How can a binder grip a surface that is partly bare backbone? The site on this acylphosphatase, from a candidate division Zixibacteria bacterium, posed that problem: a glycine-rich loop lay among aromatic rings, arginines and small polar side chains.

Target sequence: MSSVGAELKIEGFVQGVGYRYFCLNRARNLGLKGWVKNNPDSSVSVLAEGDRGAIESLIAELKAGPSSAVINNVTIKWLKISGQFSDFKVTF

Starting antibody Fv: VH: QVQLQESGPGLVKPSETLSLTCTVSGGFDNDYSWSWIRQPPGKGLEWIGYILYSGRTNYNPSLKSRVTISVDTSKKQFSLKLSSVTAADTAVYYCARTDDSLPGGAFDIWGQGTMVTVSS VL: QSALTQPASVSGSPGQSITISCTGTSSDVRNFKYVSWYQQHPGKAPKFMIYDVSKRPSGVSNRFSGSKSGNTASLTISGLQAEDEADYYCSSLLPGITIAFGGGTKLTVL

In silico complex, binder last:
Amino acid sequence: MSSVGAELKIEGFVQGVGYRYFCLNRARNLGLKGWVKNNPDSSVSVLAEGDRGAIESLIAELKAGPSSAVINNVTIKWLKISGQFSDFKVTF
Amino acid sequence: QVQLQESGPGLVKPSETLSLTCTVSGGFDNDYSWSWIRQPPGKGLEWIGYILYSGRTNYNPSLKSRVTISVDTSKKQFSLKLSSVTAADTAVYYCARTDDSLPGGAFDIWGQGTMVTVSS
Amino acid sequence: QSALTQPASVSGSPGQSITISCTGTSSDVRNFKYVSWYQQHPGKAPKFMIYDVSKRPSGVSNRFSGSKSGNTASLTISGLQAEDEADYYCSSLLPGITIAFGGGTKLTVL
Repeated sequence: MSSVGAELKIEGFVQGVGYRYFCLNRARNLGLKGWVKNNPDSSVSVLAEGDRGAIESLIAELKAGPSSAVINNVTIKWLKISGQFSDFKVTF
Repeated sequence: QVQLQESGPGLVKPSETLSLTCTVSGGFDNDYSWSWIRQPPGKGLEWIGYILYSGRTNYNPSLKSRVTISVDTSKKQFSLKLSSVTAADTAVYYCARTDDSLPGGAFDIWGQGTMVTVSS
Repeated sequence: QSALTQPASVSGSPGQSITISCTGTSSDVRNFKYVSWYQQHPGKAPKFMIYDVSKRPSGVSNRFSGSKSGNTASLTISGLQAEDEADYYCSSLLPGITIAFGGGTKLTVL
């Protein structure tokens, strides 16, 4: 079992377009734990923990995004799993 | 309890600029986006545009050349300026909130609306 | 021209069910993903009734339900009551970060 973490920063027109809800649903369907939040600079941050393949699938879906969003860049920082999360949630 | 309240002149002369402010009581942060929507008498709703907490905007293409939306986060206010108005801009103007944790840009909270008449 | 098409009016009798349609004009059904519905009584602001096709916000009666098939969303009101007489608007996020409303449907309760 290859459990890891990843911190993502998504830049573009990604707030006000349902992006966090899109992320939440996909992460939960993939069995991932962590959070997603809007940043004051109009970007979105994600922390995801779980199976590496599932996180890679989430990243691919977040790069495509919902049709209402425009994704300009996704920055990925791979992390050691913390084990701190029991669910995936929108945070603030 | 979150409330939105529109304010501004109810009468604007043709060719001048319509200017409205929405004041928000309650949460005002980057989890919400803020829209202006209008409704001419007896007609349907038309989305004008929205603004994010960051100040980033997006406008209805049909109005984009005449619209400016701005935000003052310290006052919990956002505003609409619509330039070069005509009688066709006579409408009830609403401000509305979108909770960005919900899908699809749904407007969960609305102001009561303010009537703006462009005089003949 | 609205990007979302609604019938101008529908009517029903108390206790019946009625359905109001909202059809996207794009041929790509992926561009009609998120649909919300609003109820507006005369002289009042619109009221948030349905989001994400079928979800009800807290405080909205379960007599109101939403669905979507292909490029058409539907609002169904069961057990029709006189207070349901109002205008109903659908809304959707469209490509290009544009929000559209349907033209509105007047519901008359006979």

All structures and binding outcomes here came from computation, and none was measured. Binder residues are marked heavy or light, and numbering runs sequentially along each chain.

## Variant 1: heavy D31N, S54A

Relative to the starting baseline, heavy D31N with S54A made the predicted interaction weaker. Heavy Asp31 in CDR-H1 had formed a salt bridge with target Arg20 and rested against target Phe92, while heavy Ser54 in CDR-H2 met target Ser42. The variant could not be placed reliably, so the lost charge was only a plausible cause.

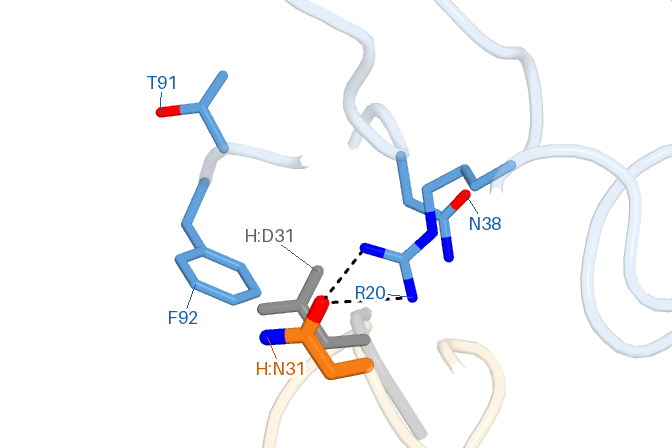
Heavy D31N near target Arg20 and Phe92, with the old side chain gray, the new one orange and target residues blue. Dashes in these pictures mark polar contacts in a single prediction; the text goes by what most predictions agree on, which may be fewer bonds.

## Variant 2: heavy D31A, R56K; light I97T

Consider heavy D31A and R56K with light I97T, which worsened predicted binding. Heavy Arg56 in CDR-H2 had hydrogen-bonded to the target's Gly12 backbone and touched its Phe13. Light Ile97 in CDR-L3 had lain against target Phe13 and Val70. Alanine could not keep the Arg20 salt bridge, but no dependable structure emerged and no single replacement could be blamed.

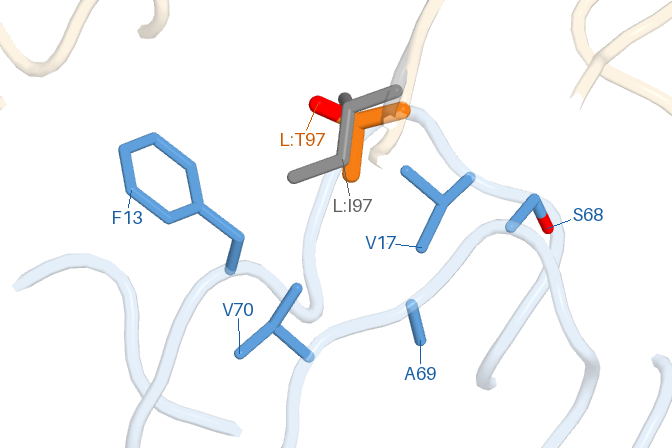
Light I97T near target Phe13, Val17 and Val70.

## Variant 3: heavy P103Q, G104E; light Y34I

The variant with heavy P103Q and G104E plus light Y34I was predicted to bind more weakly than the baseline. In CDR-H3, heavy Pro103 had leaned on target Tyr21 and heavy Gly104 had grazed target Gly18. Light Tyr34 in CDR-L1 had just reached target Phe22. Glutamate may have crowded the loop, although the new geometry was uncertain.

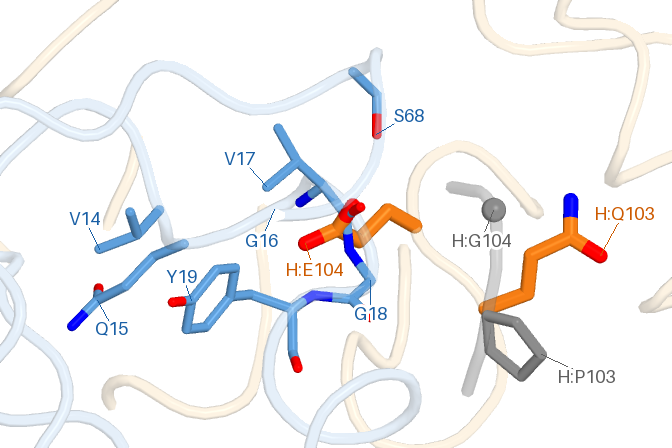
Heavy G104E and P103Q, laid onto the earlier pose, beside target Val14 to Tyr19.

## Variant 4: heavy S33V

Relative to the baseline, heavy S33V strengthened the modelled association and was carried forward. Serine and valine at this CDR-H1 position both merely brushed target Gly16. Elsewhere, heavy Asn30 lost a hydrogen bond to the target's Asn38 backbone, and heavy Asp100 lost its packing against Gly16. The contacts did not explain the gain.

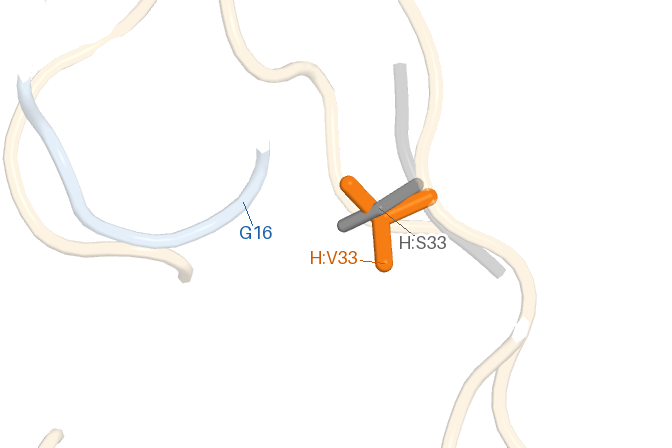
Heavy S33V beside target Gly16.

## Variant 5: heavy R56N

Heavy R56N was predicted to weaken binding greatly. Arginine had reached the target's Gly12 backbone and Phe13 ring, whereas the asparagine variant had no trustworthy placement. Since asparagine is shorter and neutral, length, positive charge or both probably mattered.

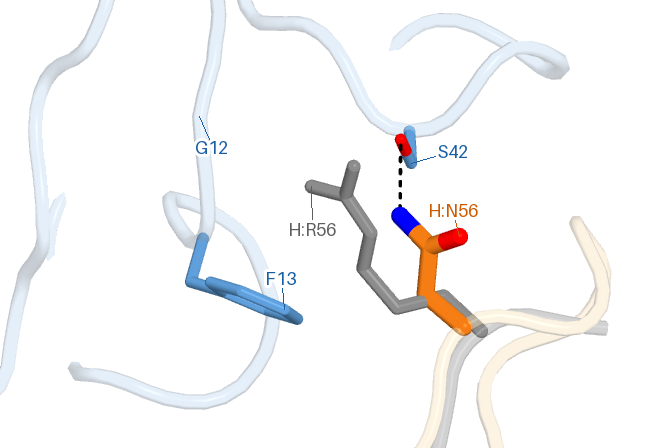
Heavy R56N near target Gly12, Phe13 and Ser42.

## Variant 6: light I97G

Summary for light I97G: a predicted improvement, and the new baseline. Isoleucine's contacts with target Phe13 and Val17 gave way to a main-chain hydrogen bond between glycine and target Ser68. Heavy Asn30 also regained its bond to the target's Asn38 backbone. Glycine allows conformations that other residues resist, which may have let CDR-L3 approach the target's main chain.

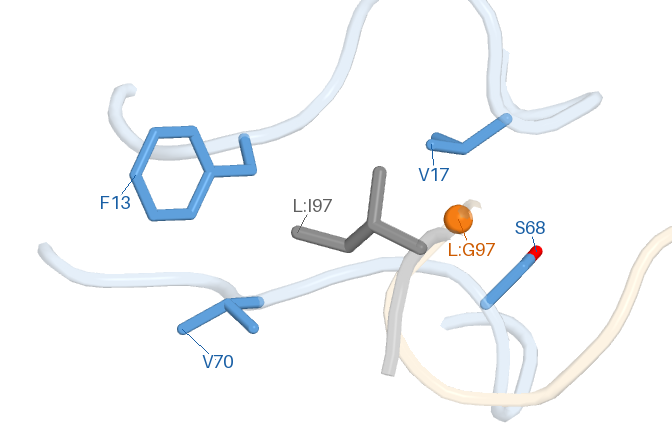
Light I97G near target Phe13, Val17 and Ser68.

## Variant 7: heavy D31M, S54T; light G97Y

Relative to the baseline, heavy D31M and S54T with light G97Y made the computed interaction far weaker, leaving no credible pose. Methionine removed the charge facing target Arg20, threonine added a branch near target Asp41 and Ser42, and tyrosine put a ring where glycine had bonded to target Ser68. Any of these could have contributed.

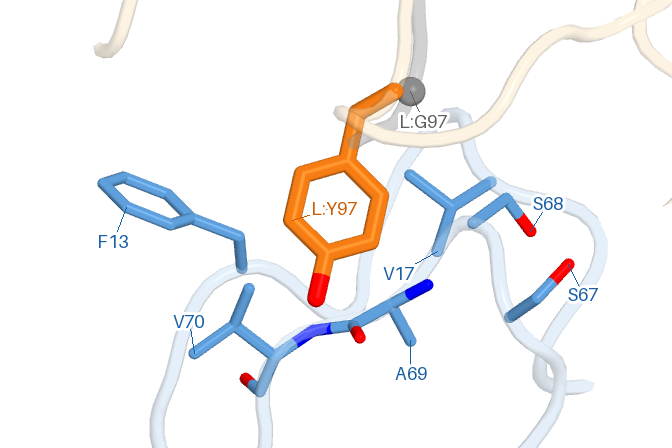
Light G97Y, laid onto the earlier pose, near target Phe13, Ser68 and Val70.

## Variant 8: light Y34F, L93F

Consider light Y34F with L93F, which worsened predicted binding. Light Phe34 settled against target Gly18, where tyrosine had only skimmed Gly18 and Tyr21. In CDR-L3, light Phe93 kept leucine's contacts with target Val17 and Ser68 and added Gly16. Contact grew, so it offered no explanation for the setback.

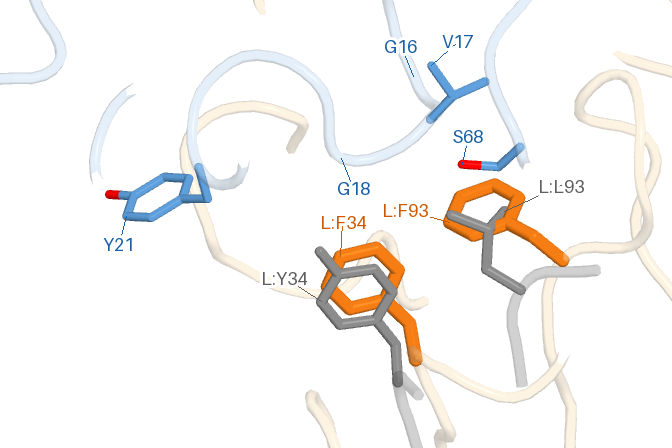
Light L93F and Y34F near target Gly16 to Gly18, Tyr21 and Ser68.

## Variant 9: heavy S101G, P103L

The heavy S101G and P103L variant was predicted to bind more tightly than the baseline, and replaced it. Heavy Gly101 gave up serine's contact with target Phe92 for glancing ones around target Arg20 and Val90, and heavy Leu103 met target Tyr21 more faintly than proline had.

The gains lay elsewhere. The heavy Asp31 backbone bonded to target Arg20, heavy Val33 closed on target Gly16, and heavy Asp100 bonded to the target's Val17 backbone, although heavy Asn30 loosened from target Asn38 and Asn39. Together, the replacements may have freed CDR-H3 to seat differently.

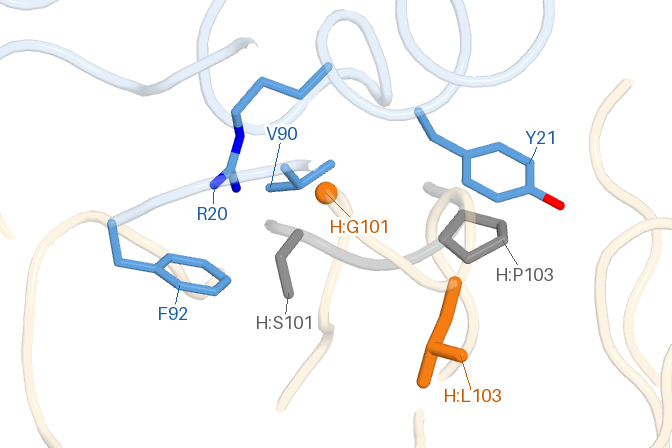
Heavy S101G and P103L near target Arg20, Tyr21, Val90 and Phe92.

## Variant 10: heavy N30D, D31I

Relative to the baseline, heavy N30D with D31I sharply weakened the predicted association. Heavy Asn30 had hydrogen-bonded to target Asn38 and Asn39, and heavy Asp31 had paired with target Arg20. The new arrangement was unresolved, but an acid one position earlier apparently could not stand in for Asp31.

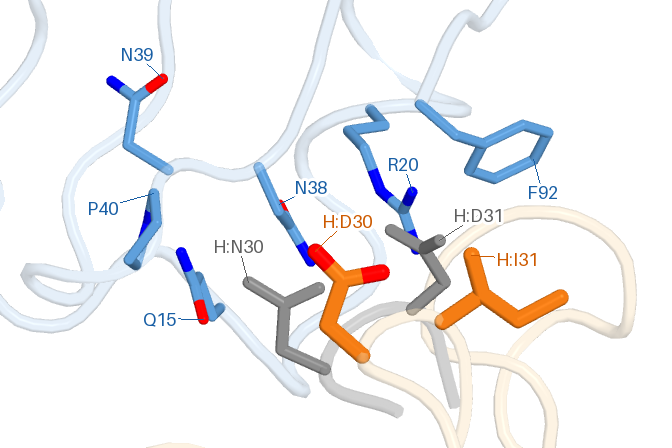
Heavy D31I and N30D near target Arg20, Asn38, Asn39 and Phe92.

## Variant 11: light Y34F

Light Y34F alone was predicted to leave binding about unchanged, and was not kept. The ring stayed against target Tyr21 and also reached target Pro66, suggesting that the hydroxyl was dispensable.

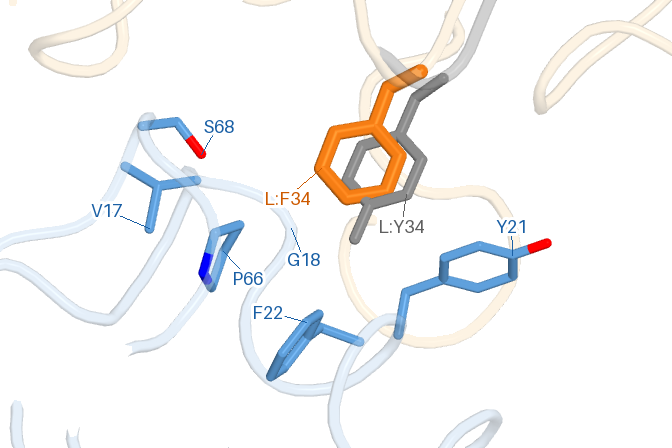
Light Y34F near target Tyr21 and Pro66.

## Variant 12: heavy Y50S, G101R

Summary for heavy Y50S with G101R: a predicted setback. Heavy Tyr50 in CDR-H2 had hydrogen-bonded to the target's Gly16 backbone, while serine, presumably too short, made no lasting contact. Heavy Arg101 met target Val90, but heavy Leu102 lost that same partner and heavy Asp100 lost its packing against target Gly18. Either replacement could have been responsible.

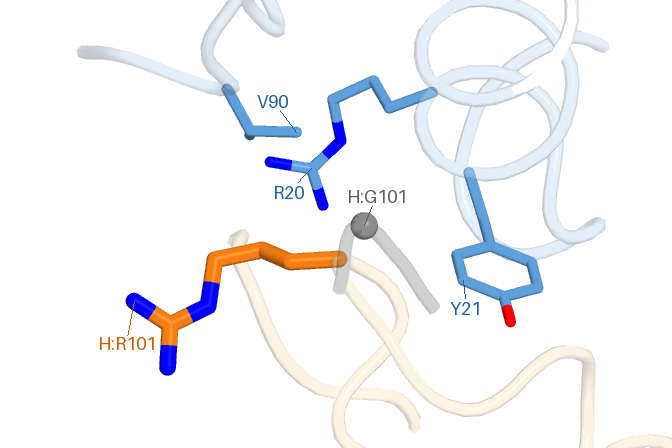
Heavy G101R near target Arg20, Tyr21 and Val90.

## Variant 13: heavy V33L

Relative to the baseline, heavy V33L made the modelled interaction far weaker. Both side chains sat against target Gly16, so the contacts did not account for the drop. Since valine had also outdone serine, the space probably suited a compact, nonpolar, beta-branched residue.

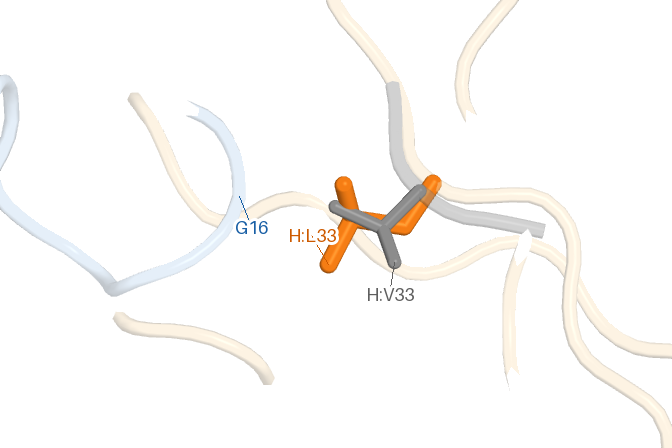
Heavy V33L beside target Gly16.

## Variant 14: heavy R56K; light D52P, L93F

Consider heavy R56K with light D52P and L93F, which left predicted binding about the same and were not adopted. Heavy Lys56 lost arginine's contact with target Phe13 and only grazed target Ser42. In CDR-L2, light Pro52 lay against target Tyr21 as aspartate had, now hydrogen-bonding through its backbone. Light Phe93 added target Gly16 and Gly18 to leucine's partners. Gains and losses may have cancelled.

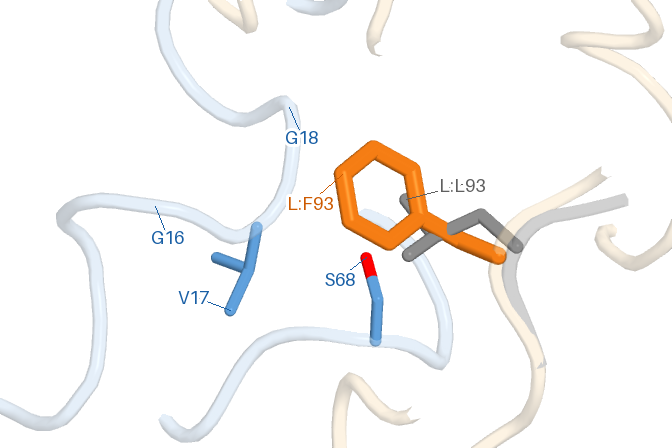
Light L93F near target Gly16 to Gly18 and Ser68.

## Variant 15: heavy Y50K, R56K; light K33E

The variant with heavy Y50K and R56K plus light K33E was predicted to bind more tightly, and became the baseline. Heavy Lys50 preserved the bond to the target's Gly16 backbone, consistent with a need for a long hydrogen-bond donor. Heavy Lys56 left target Phe13 without finding a stable partner. Light Glu33 brushed target Pro66 and Ser67, where lysine had made no steady contact.

Heavy Asp100 lost its salt bridge to target Arg20 and its packing against target Gly18. The contacts therefore left the improvement unexplained.

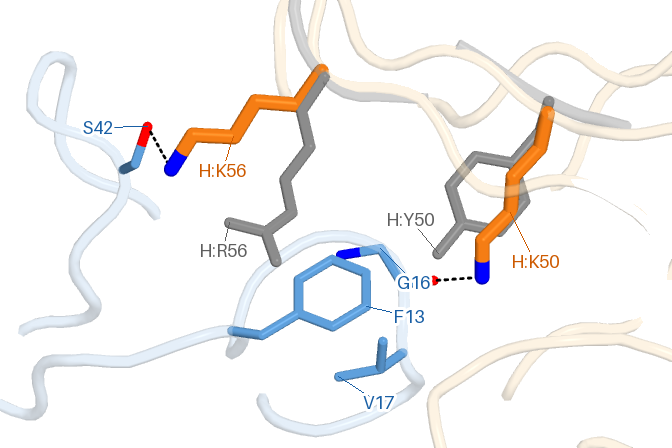
Heavy Y50K and R56K near target Phe13, Gly16 and Ser42.

## Variant 16: heavy N30G

Relative to the baseline, heavy N30G did not appreciably alter the predicted association, and asparagine stayed. Its backbone hydrogen bond to target Asn38 faded to a slight touch, while heavy Asp100 recovered the salt bridge to target Arg20, perhaps in compensation.

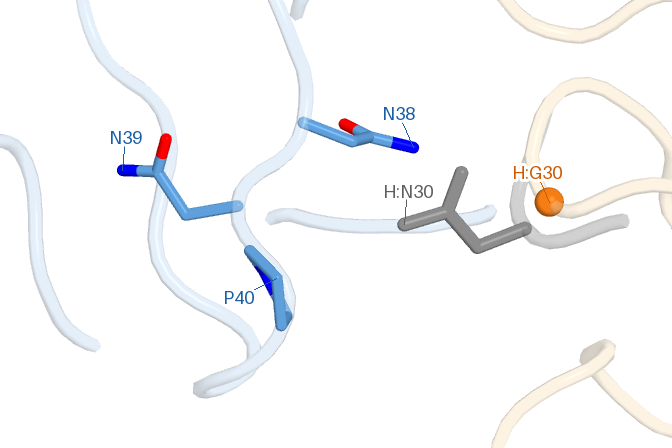
Heavy N30G near target Asn38, Asn39 and Pro40.

## Variant 17: heavy D100Q, G101D; light L94Q

Heavy D100Q and G101D with light L94Q were predicted to weaken binding greatly, and gave no reliable complex. Heavy Asp100 had bonded to the backbone of target Gly16, Val17 and Gly18. Heavy Gly101 had made only faint contacts, as had light Leu94 in CDR-L3 with target Ser68. A carboxylate suits a run of backbone NH groups, so its removal was the likeliest cause, though it was never tested alone.

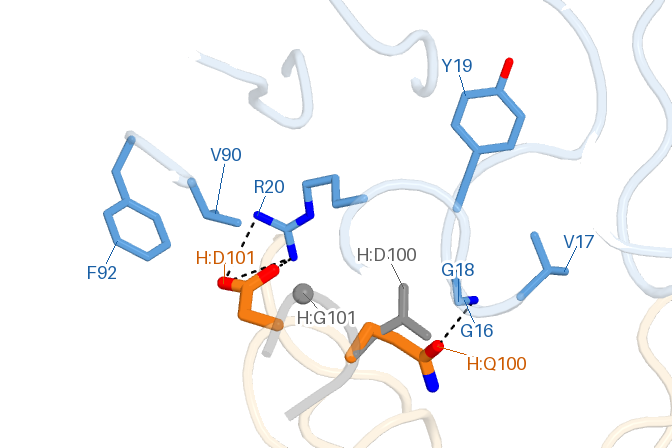
Heavy D100Q and G101D near target Gly16 to Arg20.

## Variant 18: light Y34F, D52P, L93F

Summary for light Y34F, D52P and L93F: a predicted improvement, which was kept. Light Phe34 extended its contact from target Tyr21 to Gly18 and Pro66. Light Pro52 kept aspartate's packing with target Tyr21 and bonded to it through the backbone. Light Phe93 covered target Gly16 to Gly18 as well as leucine's partner, Ser68. Light Glu33 gained a salt bridge to target Arg26 and heavy Asp100 regained its own to Arg20, while light Arg30 lost a backbone bond to target Ser67.

Each replacement had appeared earlier in variants that brought no gain, so the benefit probably depended on their combination or on the altered baseline.

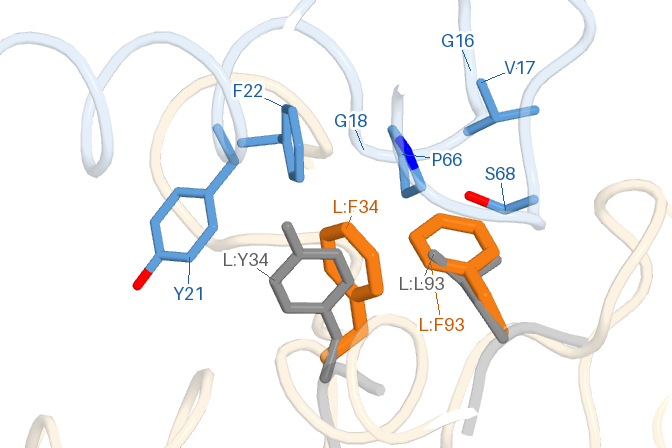
Light Y34F and L93F near target Gly16 to Gly18, Tyr21, Pro66 and Ser68.

## The resulting design and its lessons

Variant 18 was the best overall, with a confidently modelled interface and far better predicted binding than the start. It carried heavy S33V, Y50K, R56K, S101G and P103L, and light K33E, Y34F, D52P, L93F and I97G.

Final sequence: VH: QVQLQESGPGLVKPSETLSLTCTVSGGFDNDYVWSWIRQPPGKGLEWIGKILYSGKTNYNPSLKSRVTISVDTSKKQFSLKLSSVTAADTAVYYCARTDDGLLGGAFDIWGQGTMVTVSS VL: QSALTQPASVSGSPGQSITISCTGTSSDVRNFEFVSWYQQHPGKAPKFMIYPVSKRPSGVSNRFSGSKSGNTASLTISGLQAEDEADYYCSSFLPGGTIAFGGGTKLTVL

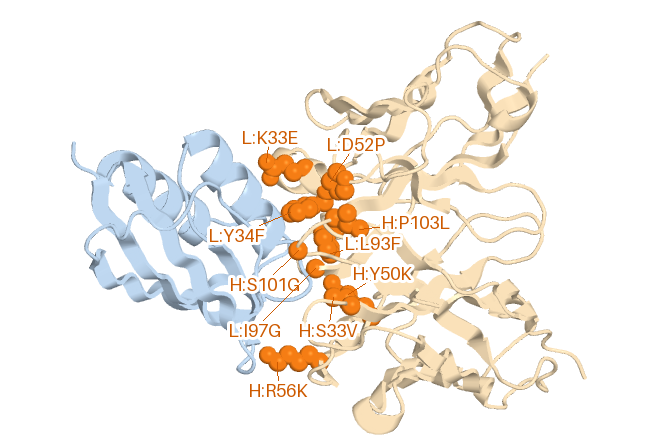
The final complex, with the target pale blue, the binder pale orange and side chains that differ from the start as orange spheres.

The predictions favored a binder that engaged the target's Gly16 to Gly18 backbone with a carboxylate at heavy 100 and a long donor at heavy 50, and covered it with valine at heavy 33. Phenylalanines at light 34 and 93 extended that cover, but were favored only together and alongside light Pro52, which faced target Tyr21. Around this core, the preferred design set acids at heavy 31 and light 33 against target Arg20 and Arg26, and glycine at light 97 against the target's Ser68 backbone. It also paired heavy Gly101 with Leu103 and kept a long, basic residue at heavy 56.

The predictions most directly disfavored leucine at heavy 33 and asparagine at heavy 56. Variants with several replacements also argued against removing the acids at heavy 31 and 100, putting serine at heavy 50, or adding bulk in place of the glycines at heavy 101, heavy 104 and light 97.